# Minibinder design against a Pseudomonadota plasmid stabilization protein

Target sequence: MPSYRIEIAKQAQKQLRRLPVRVQENIAEKIAILGINPVNPGLDIKRLVNNPLGEFRLRVGNYRVIFNRDDTIRIIQIILIGHRKLIYK

Starting binder sequence: DPPEDRVRAQKRAISRMIRRYFSQEGGGSESALRRLIDALRRHAERNPDARDMADQVIDFLEDFLRERRQ

Co-folded model of the target and the binder:
């Protein structure tokens, strides 16, 4: 499976900047790995069914990264980043 | 080696580099990430099959560093 270019939505960039620095670093590590191999077994990913937030959820400790994946143009779009209690309603 | 095996091997190698640099004491700091970027560039020079992957990670890391300063 080829690698993917990572695009981070402006909202997700703002959300990431507000997190503690160590959390930002943990999330950045997982996102970098996600772009190389979105099926890496070290990534905790679930497909979101009928969820208006996005297609997939990556778990990073108590935080969640919501993303879409376009296999045709090979882009991963990071939509939202937040604490597990705040990102689902 | 078949081409898809070489690509899988490079995915594993780059993933290990990323994990190693982030797991070090001070990992994820600007200096640690700049060392990782330099290591990815050298890896891509030695391993053409890794060029596109390495460049995408480098681009992401440079953006991450830029956004943290704001």
């Amino acid at each position: 499976m080829p690698s993917y270019r990572i695009e981070i939505a402006k909202q997700a960039q703002k959300q990431l900047r507000r997190l503690p620095v160590r959390v930002q670093e943990n999330i950045a590590e997982k996102i970098a790995i996600l772009g190389i191999n979105p099926v890496n077994p070290g990534l905790d990913i679930k497909r979101l069914v009928n969820n208006p937030l996005g297609e997939f959820r990556l778990r990073v400790g108590n935080y969640r990264v919501i993303f879409n994946r376009d296999d045709t143009i090979r882009i991963i779009q990071i939509i939202l980043i937040g604490h597990r209690k705040l990102i689902y309603k | 080696d078949p081409p898809e095996d070489r690509v899988r091997a490079q995915k594993r190698a780059i993933s290990r580099m990323i994990r190693r640099y982030f797991s070090q004491e001070g990992g994820g700091s600007e200096s640690a990430l700049r060392r990782l970027i330099d290591a990815l560039r050298r890896h891509a020079e030695r391993n053409p099959d890794a060029r596109d992957m390495a460049d995408q990670v480098i681009d992401f890391l440079e953006d991450f560093l830029r956004e943290r300063r704001q």

The site on the plasmid stabilization protein combined helix and strand residues into a hydrophobic patch (I6, I8, L16, A28, I31, A32, I33, I36), bordered by polar residues such as S3, R17, E25 and N37. The 70-residue binder met it with helices 1 and 3. All structures and binding effects described here were computed, not measured in a laboratory.

Each round made one swap in the working design, meaning the best binder up to that point.

## Round 1: Position 64

The swap was F to Q at position 64, in helix 3. Predicted binding trailed far behind that of the starting design, which was kept. Binder F64 had rested against target L16, Q24 and A28, and the variant could not be placed reliably. A polar amide was probably a poor substitute for a ring on this largely nonpolar surface.

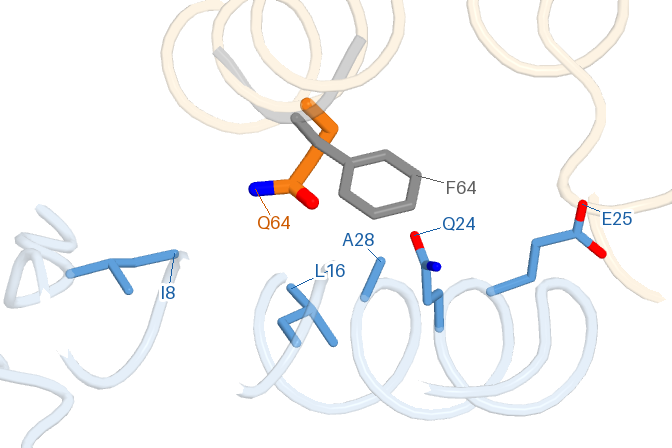
F to Q at position 64, overlaid on the earlier pose, with the old side chain gray, the new one orange, and target residues including L16, Q24 and A28 blue. Dashes in these pictures mark polar contacts in a single prediction; only those that persist from model to model count as bonds in the text.

## Round 2: Position 67

Versus the working design, the variant with E to P at position 67 was predicted to be a far weaker binder. Binder E67 had formed a salt bridge with target R17, and no trustworthy complex emerged with proline. Proline lacks a backbone NH and may have distorted the end of helix 3.

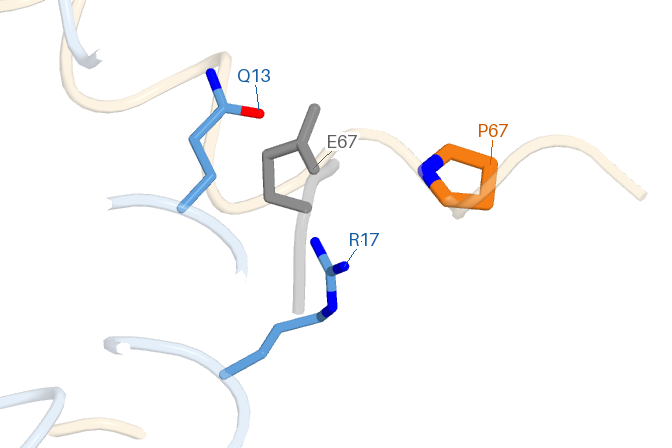
E to P at position 67, overlaid on the earlier pose beside target Q13 and R17.

## Round 3: Position 15

S to T at position 15, in helix 1, showed much better predicted binding and was carried forward. Serine had only grazed target I33, I36 and N40, whereas threonine settled against I33. Its extra methyl group probably filled a small gap beside that hydrophobic side chain.

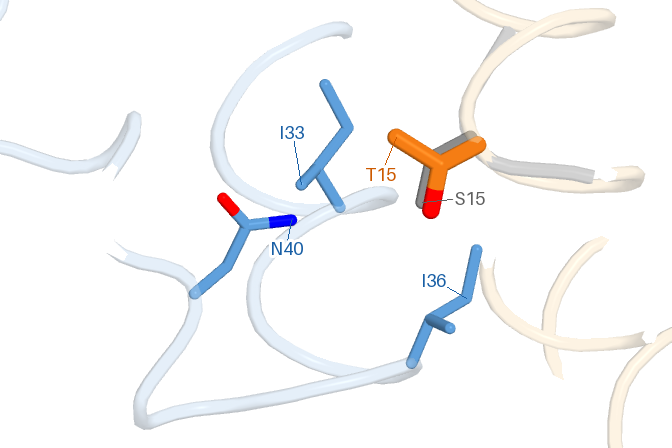
S to T at position 15, with target I33, I36 and N40.

## Round 4: Position 60

With F to M at position 60, computed binding fell far below that of the working design. Binder F60 had reached from helix 3 to both the target's strand (I6, I8) and its helix (A28, I31, A32). The methionine variant had no dependable binding position, suggesting that this spot needed a broad, rigid ring as well as hydrophobicity.

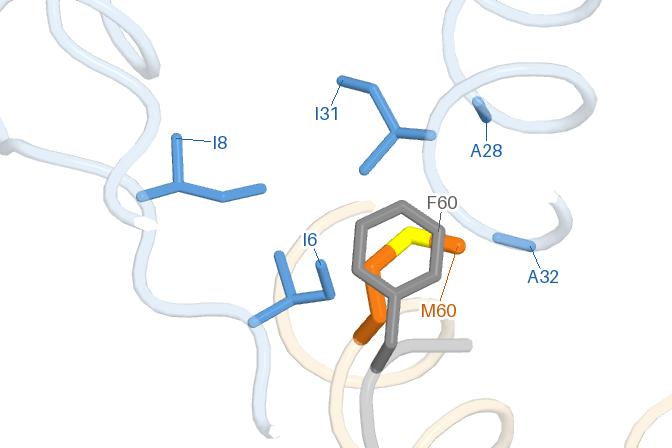
F to M at position 60, among target I6, I8, A28, I31 and A32.

## Round 5: Position 11

K to Q at position 11, in helix 1, gave what was expected to be a far stronger binder, and it became the working design. Lysine had hydrogen-bonded to the backbone of target M1 and leaned on I36. Glutamine kept these contacts, added a hydrogen bond to the I36 backbone and lay against target N37. Its amide, both a donor and an acceptor, seemed well matched to exposed backbone. Elsewhere, binder M53 gained contact with target I36, while binder I18 lost target I33.

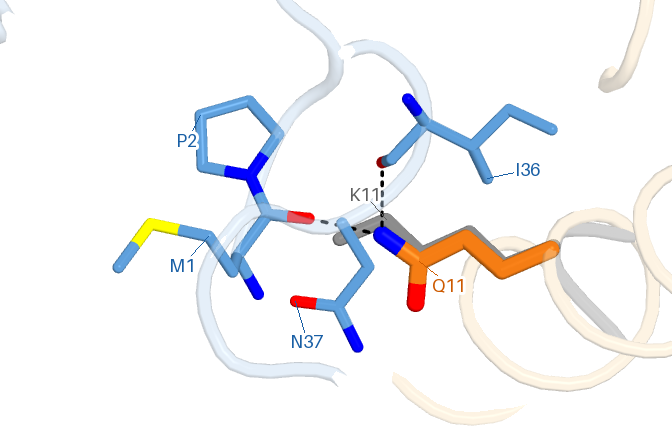
K to Q at position 11, with target M1, P2, I36 and N37.

## Round 6: Position 11

Q to F at position 11 showed far poorer modelled binding, so glutamine stayed. The variant's placement on the target was uncertain. A phenyl ring cannot reproduce glutamine's hydrogen bonds to the backbone of target M1 and I36, and its bulk may also have fitted badly.

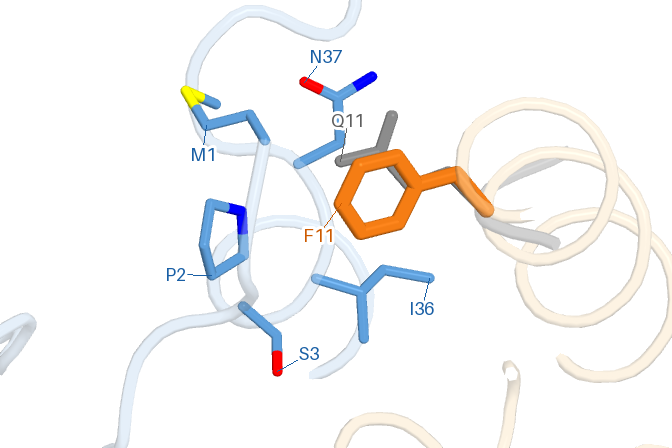
Q to F at position 11, near target M1, S3, I36 and N37.

## Round 7: Position 22

After F to M at position 22, in helix 1, predicted binding lagged far behind that of the working design. The ring had covered target E25, A28 and E29, while methionine reached only A28 and E29. A flat ring was probably better at spanning the alanine and the nonpolar stems of the glutamates.

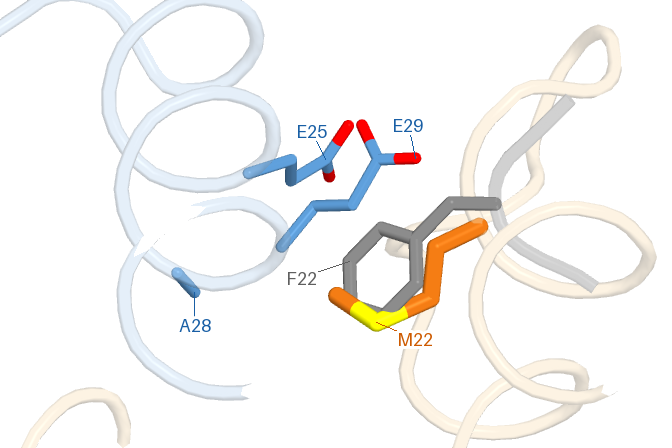
F to M at position 22, with target E25, A28 and E29.

## Round 8: Position 15

Versus the working design, the reversal T to S at position 15 was computed to be a much weaker binder. Packing against target I33 gave way to glancing contact with I33, I36 and N40, and binder E67 lost its contact with target Q13. The result supported round 3: threonine's methyl group still appeared to matter with binder Q11 in place.

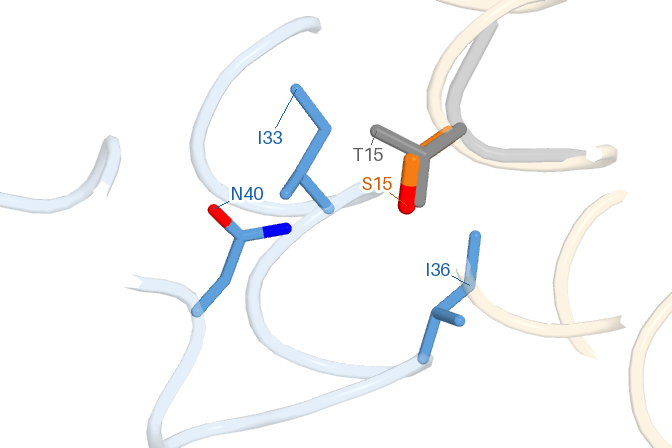
T to S at position 15, with target I33, I36 and N40.

## Round 9: Position 28

G to H at position 28, in a binder loop, showed much poorer predicted binding and was dropped. Glycine had hardly met target E25, whereas histidine lay against it and hydrogen-bonded to it through both backbone and side chain. These added contacts did not explain the result. The loop may have needed a backbone shape that glycine adopts more easily.

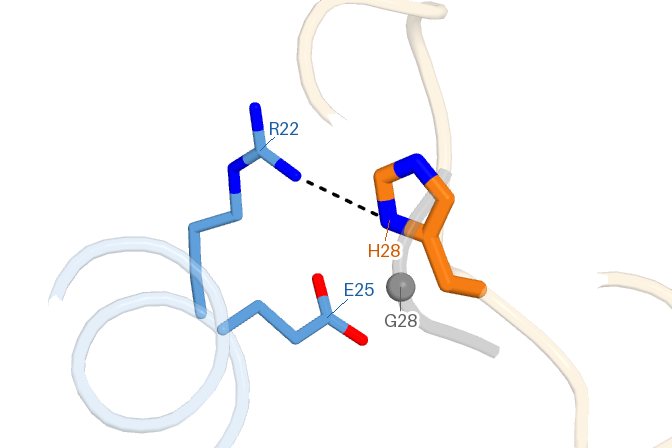
G to H at position 28, beside target R22 and E25.

## Round 10: Position 11

With Q to L at position 11, modelled binding trailed that of the working design. Leucine touched target M1, I36 and N37 but lacked glutamine's hydrogen bonds to the target backbone, a likely reason for the decline. Other contacts shifted too. Binder I18 regained target I33 and binder R19 hydrogen-bonded to target N40, while binder M53, V57 and F60 lost target S3, I36 and I8, respectively.

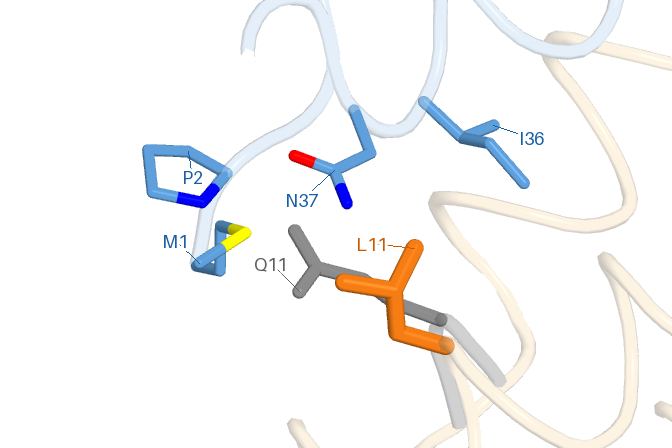
Q to L at position 11, with target M1, P2, I36 and N37.

## Round 11: Position 56

Q to W at position 56, in helix 3, was expected to make a far weaker binder than the working design. Glutamine had sat against target S3 and hydrogen-bonded to it and to the Y4 backbone. Tryptophan instead rested on target I6, while binder F60 lost target I6 and I8 and binder Q11 lost its packing against target N37. The large indole seemed both to sacrifice polar contacts and to crowd F60 off the target's strand.

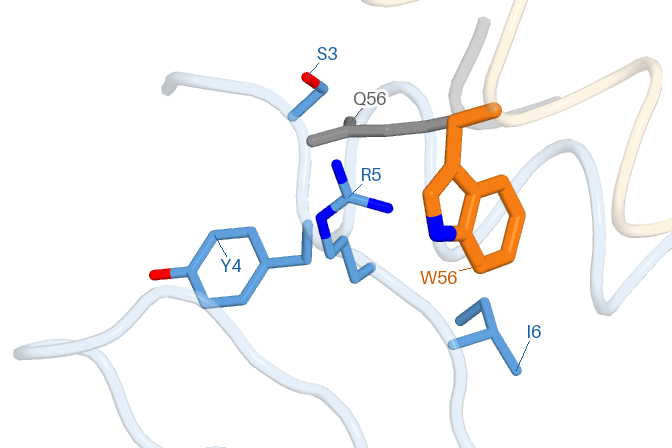
Q to W at position 56, along target S3, Y4, R5 and I6.

## Round 12: Position 64

F to N at position 64 showed far poorer computed binding and was set aside. As with glutamine in round 1, no reliable arrangement of the complex was found. Both results suggested that the surface formed by target L16, Q24 and A28 called for a large nonpolar partner.

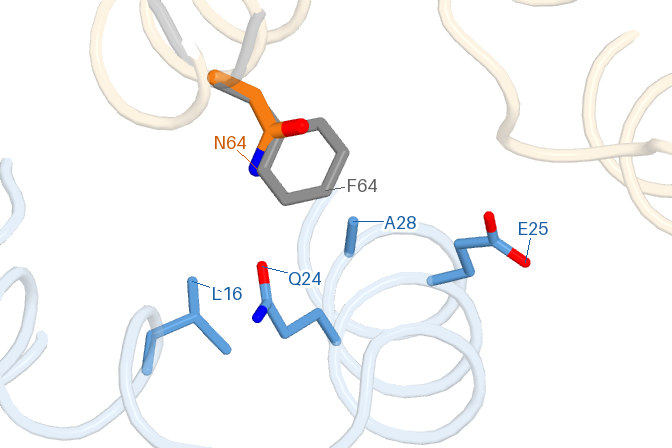
F to N at position 64, with target L16, Q24, E25 and A28.

## Round 13: Position 60

Following F to I at position 60, predicted binding fell far short of the working design's. Isoleucine kept target I6 but lost I8, A28, I31 and A32. Binder M53 also came away from target S3 and I36, and binder Q56 no longer packed against S3. The shorter, branched side chain apparently could not bridge the target's strand and helix.

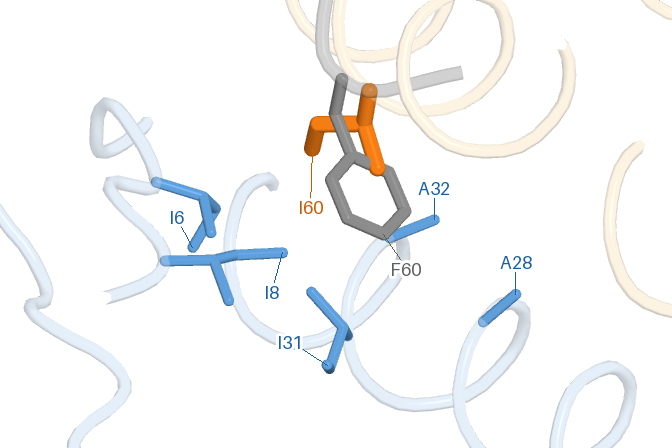
F to I at position 60, among target I6, I8, A28, I31 and A32.

## Round 14: Position 68

Versus the working design, the variant with R to N at position 68 was predicted to bind far more weakly. Arginine, near the end of helix 3, had formed a salt bridge with target E25. Asparagine merely brushed target L16, R17 and Q24, and binder Q11 lost contact with target N37. The short, neutral side chain probably lacked both the reach and the charge to pair with E25.

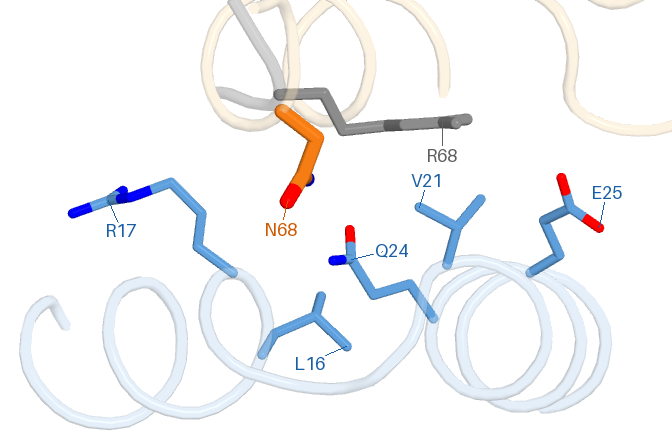
R to N at position 68, near target L16, R17, Q24 and E25.

## Round 15: Position 68

R to K at position 68 showed much poorer modelled binding, and arginine stayed. Lysine kept the positive charge but made no lasting contact with target E25 or its neighbors. The salt bridge from binder E67 to target R17 also disappeared. Charge alone seemed insufficient without arginine's length and forked guanidinium group.

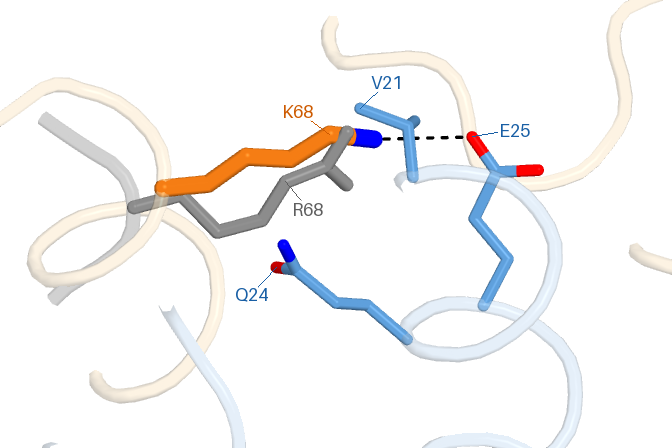
R to K at position 68, with target V21, Q24 and E25.

## Round 16: Position 67

With E to I at position 67, predicted binding surpassed that of the working design, and the swap was adopted. Glutamate had touched target Q13 and formed a salt bridge with R17. Isoleucine nestled against target I8, Q13 and R17, and binder Q70 also came to rest on R17. Extending the nonpolar contact apparently outweighed the lost charge pair, which suggested that proline's problem in round 2 lay in the backbone.

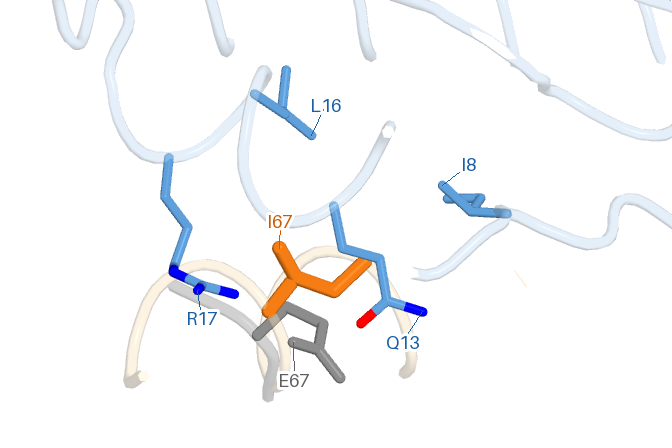
E to I at position 67, with target I8, Q13, L16 and R17.

## Round 17: Position 68

R to Y at position 68 was computed to give a far weaker binder than the working design. Tyrosine contacted target V21 and hydrogen-bonded to E25, but a neutral hydroxyl probably could not make up for arginine's salt bridge. Binder I67 also lost target I8, and binder Q70 lost target R17.

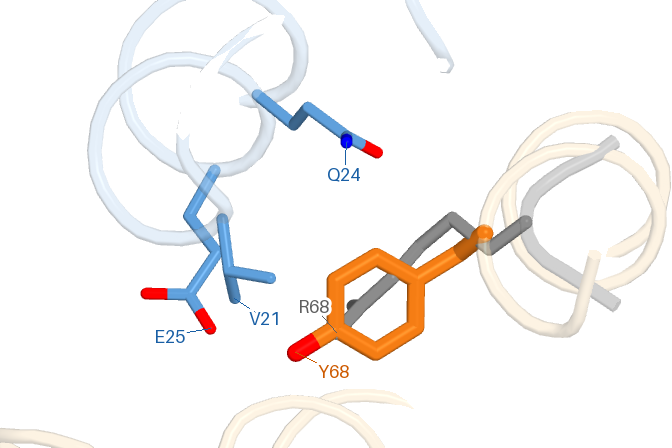
R to Y at position 68, with target V21, Q24 and E25.

## Round 18: Position 45

E to R at position 45, in helix 2, showed essentially unchanged predicted binding and was not adopted. Neither side chain engaged the target consistently, which probably explained why the charge reversal was tolerated. Binder R19 came near the similarly charged target K30, without an evident net cost.

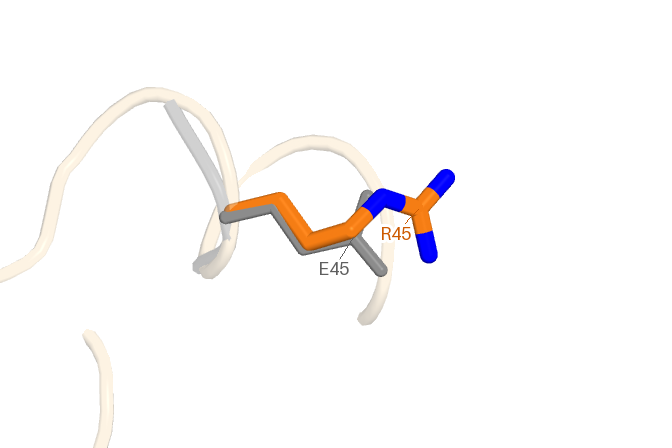
E to R at position 45, with no target residue close enough to draw.

## The final design

The best design came from round 16 and carried K to Q at position 11, S to T at position 15 and E to I at position 67. It was predicted to bind far better than the starting design, and its interface was modelled with confidence.

Final binder sequence: DPPEDRVRAQQRAITRMIRRYFSQEGGGSESALRRLIDALRRHAERNPDARDMADQVIDFLEDFLRIRRQ

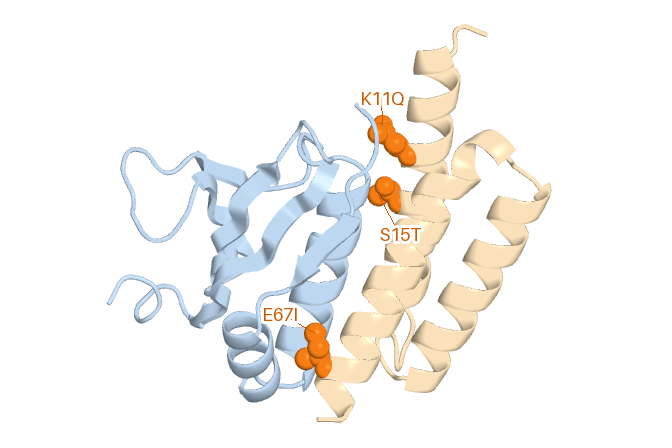
The final complex, with the target pale blue, the binder pale orange and side chains that differ from the start as orange spheres.

## What the target wanted from a binder

The predictions favored an aromatic core: binder F60 between the target's strand and helix, binder F64 over target L16, Q24 and A28, and binder F22 across target E25, A28 and E29. Smaller branched side chains extended this core, with binder T15 on target I33 and binder I67 reaching target I8. Binder I14, I18, R19, M53 and V57 also lined the interface but were never varied.

At the rim, the predictions favored specific polar partners: binder Q11 for the backbone of target M1 and I36, binder Q56 for target S3, and binder R68 for target E25. They argued against amides at binder position 64, aliphatic substitutes at 22 or 60, hydrophobic residues at 11, tryptophan at 56 and even lysine at 68. Proline at 67 and histidine in place of the loop glycine at 28 were also disfavored, the latter despite its added contacts.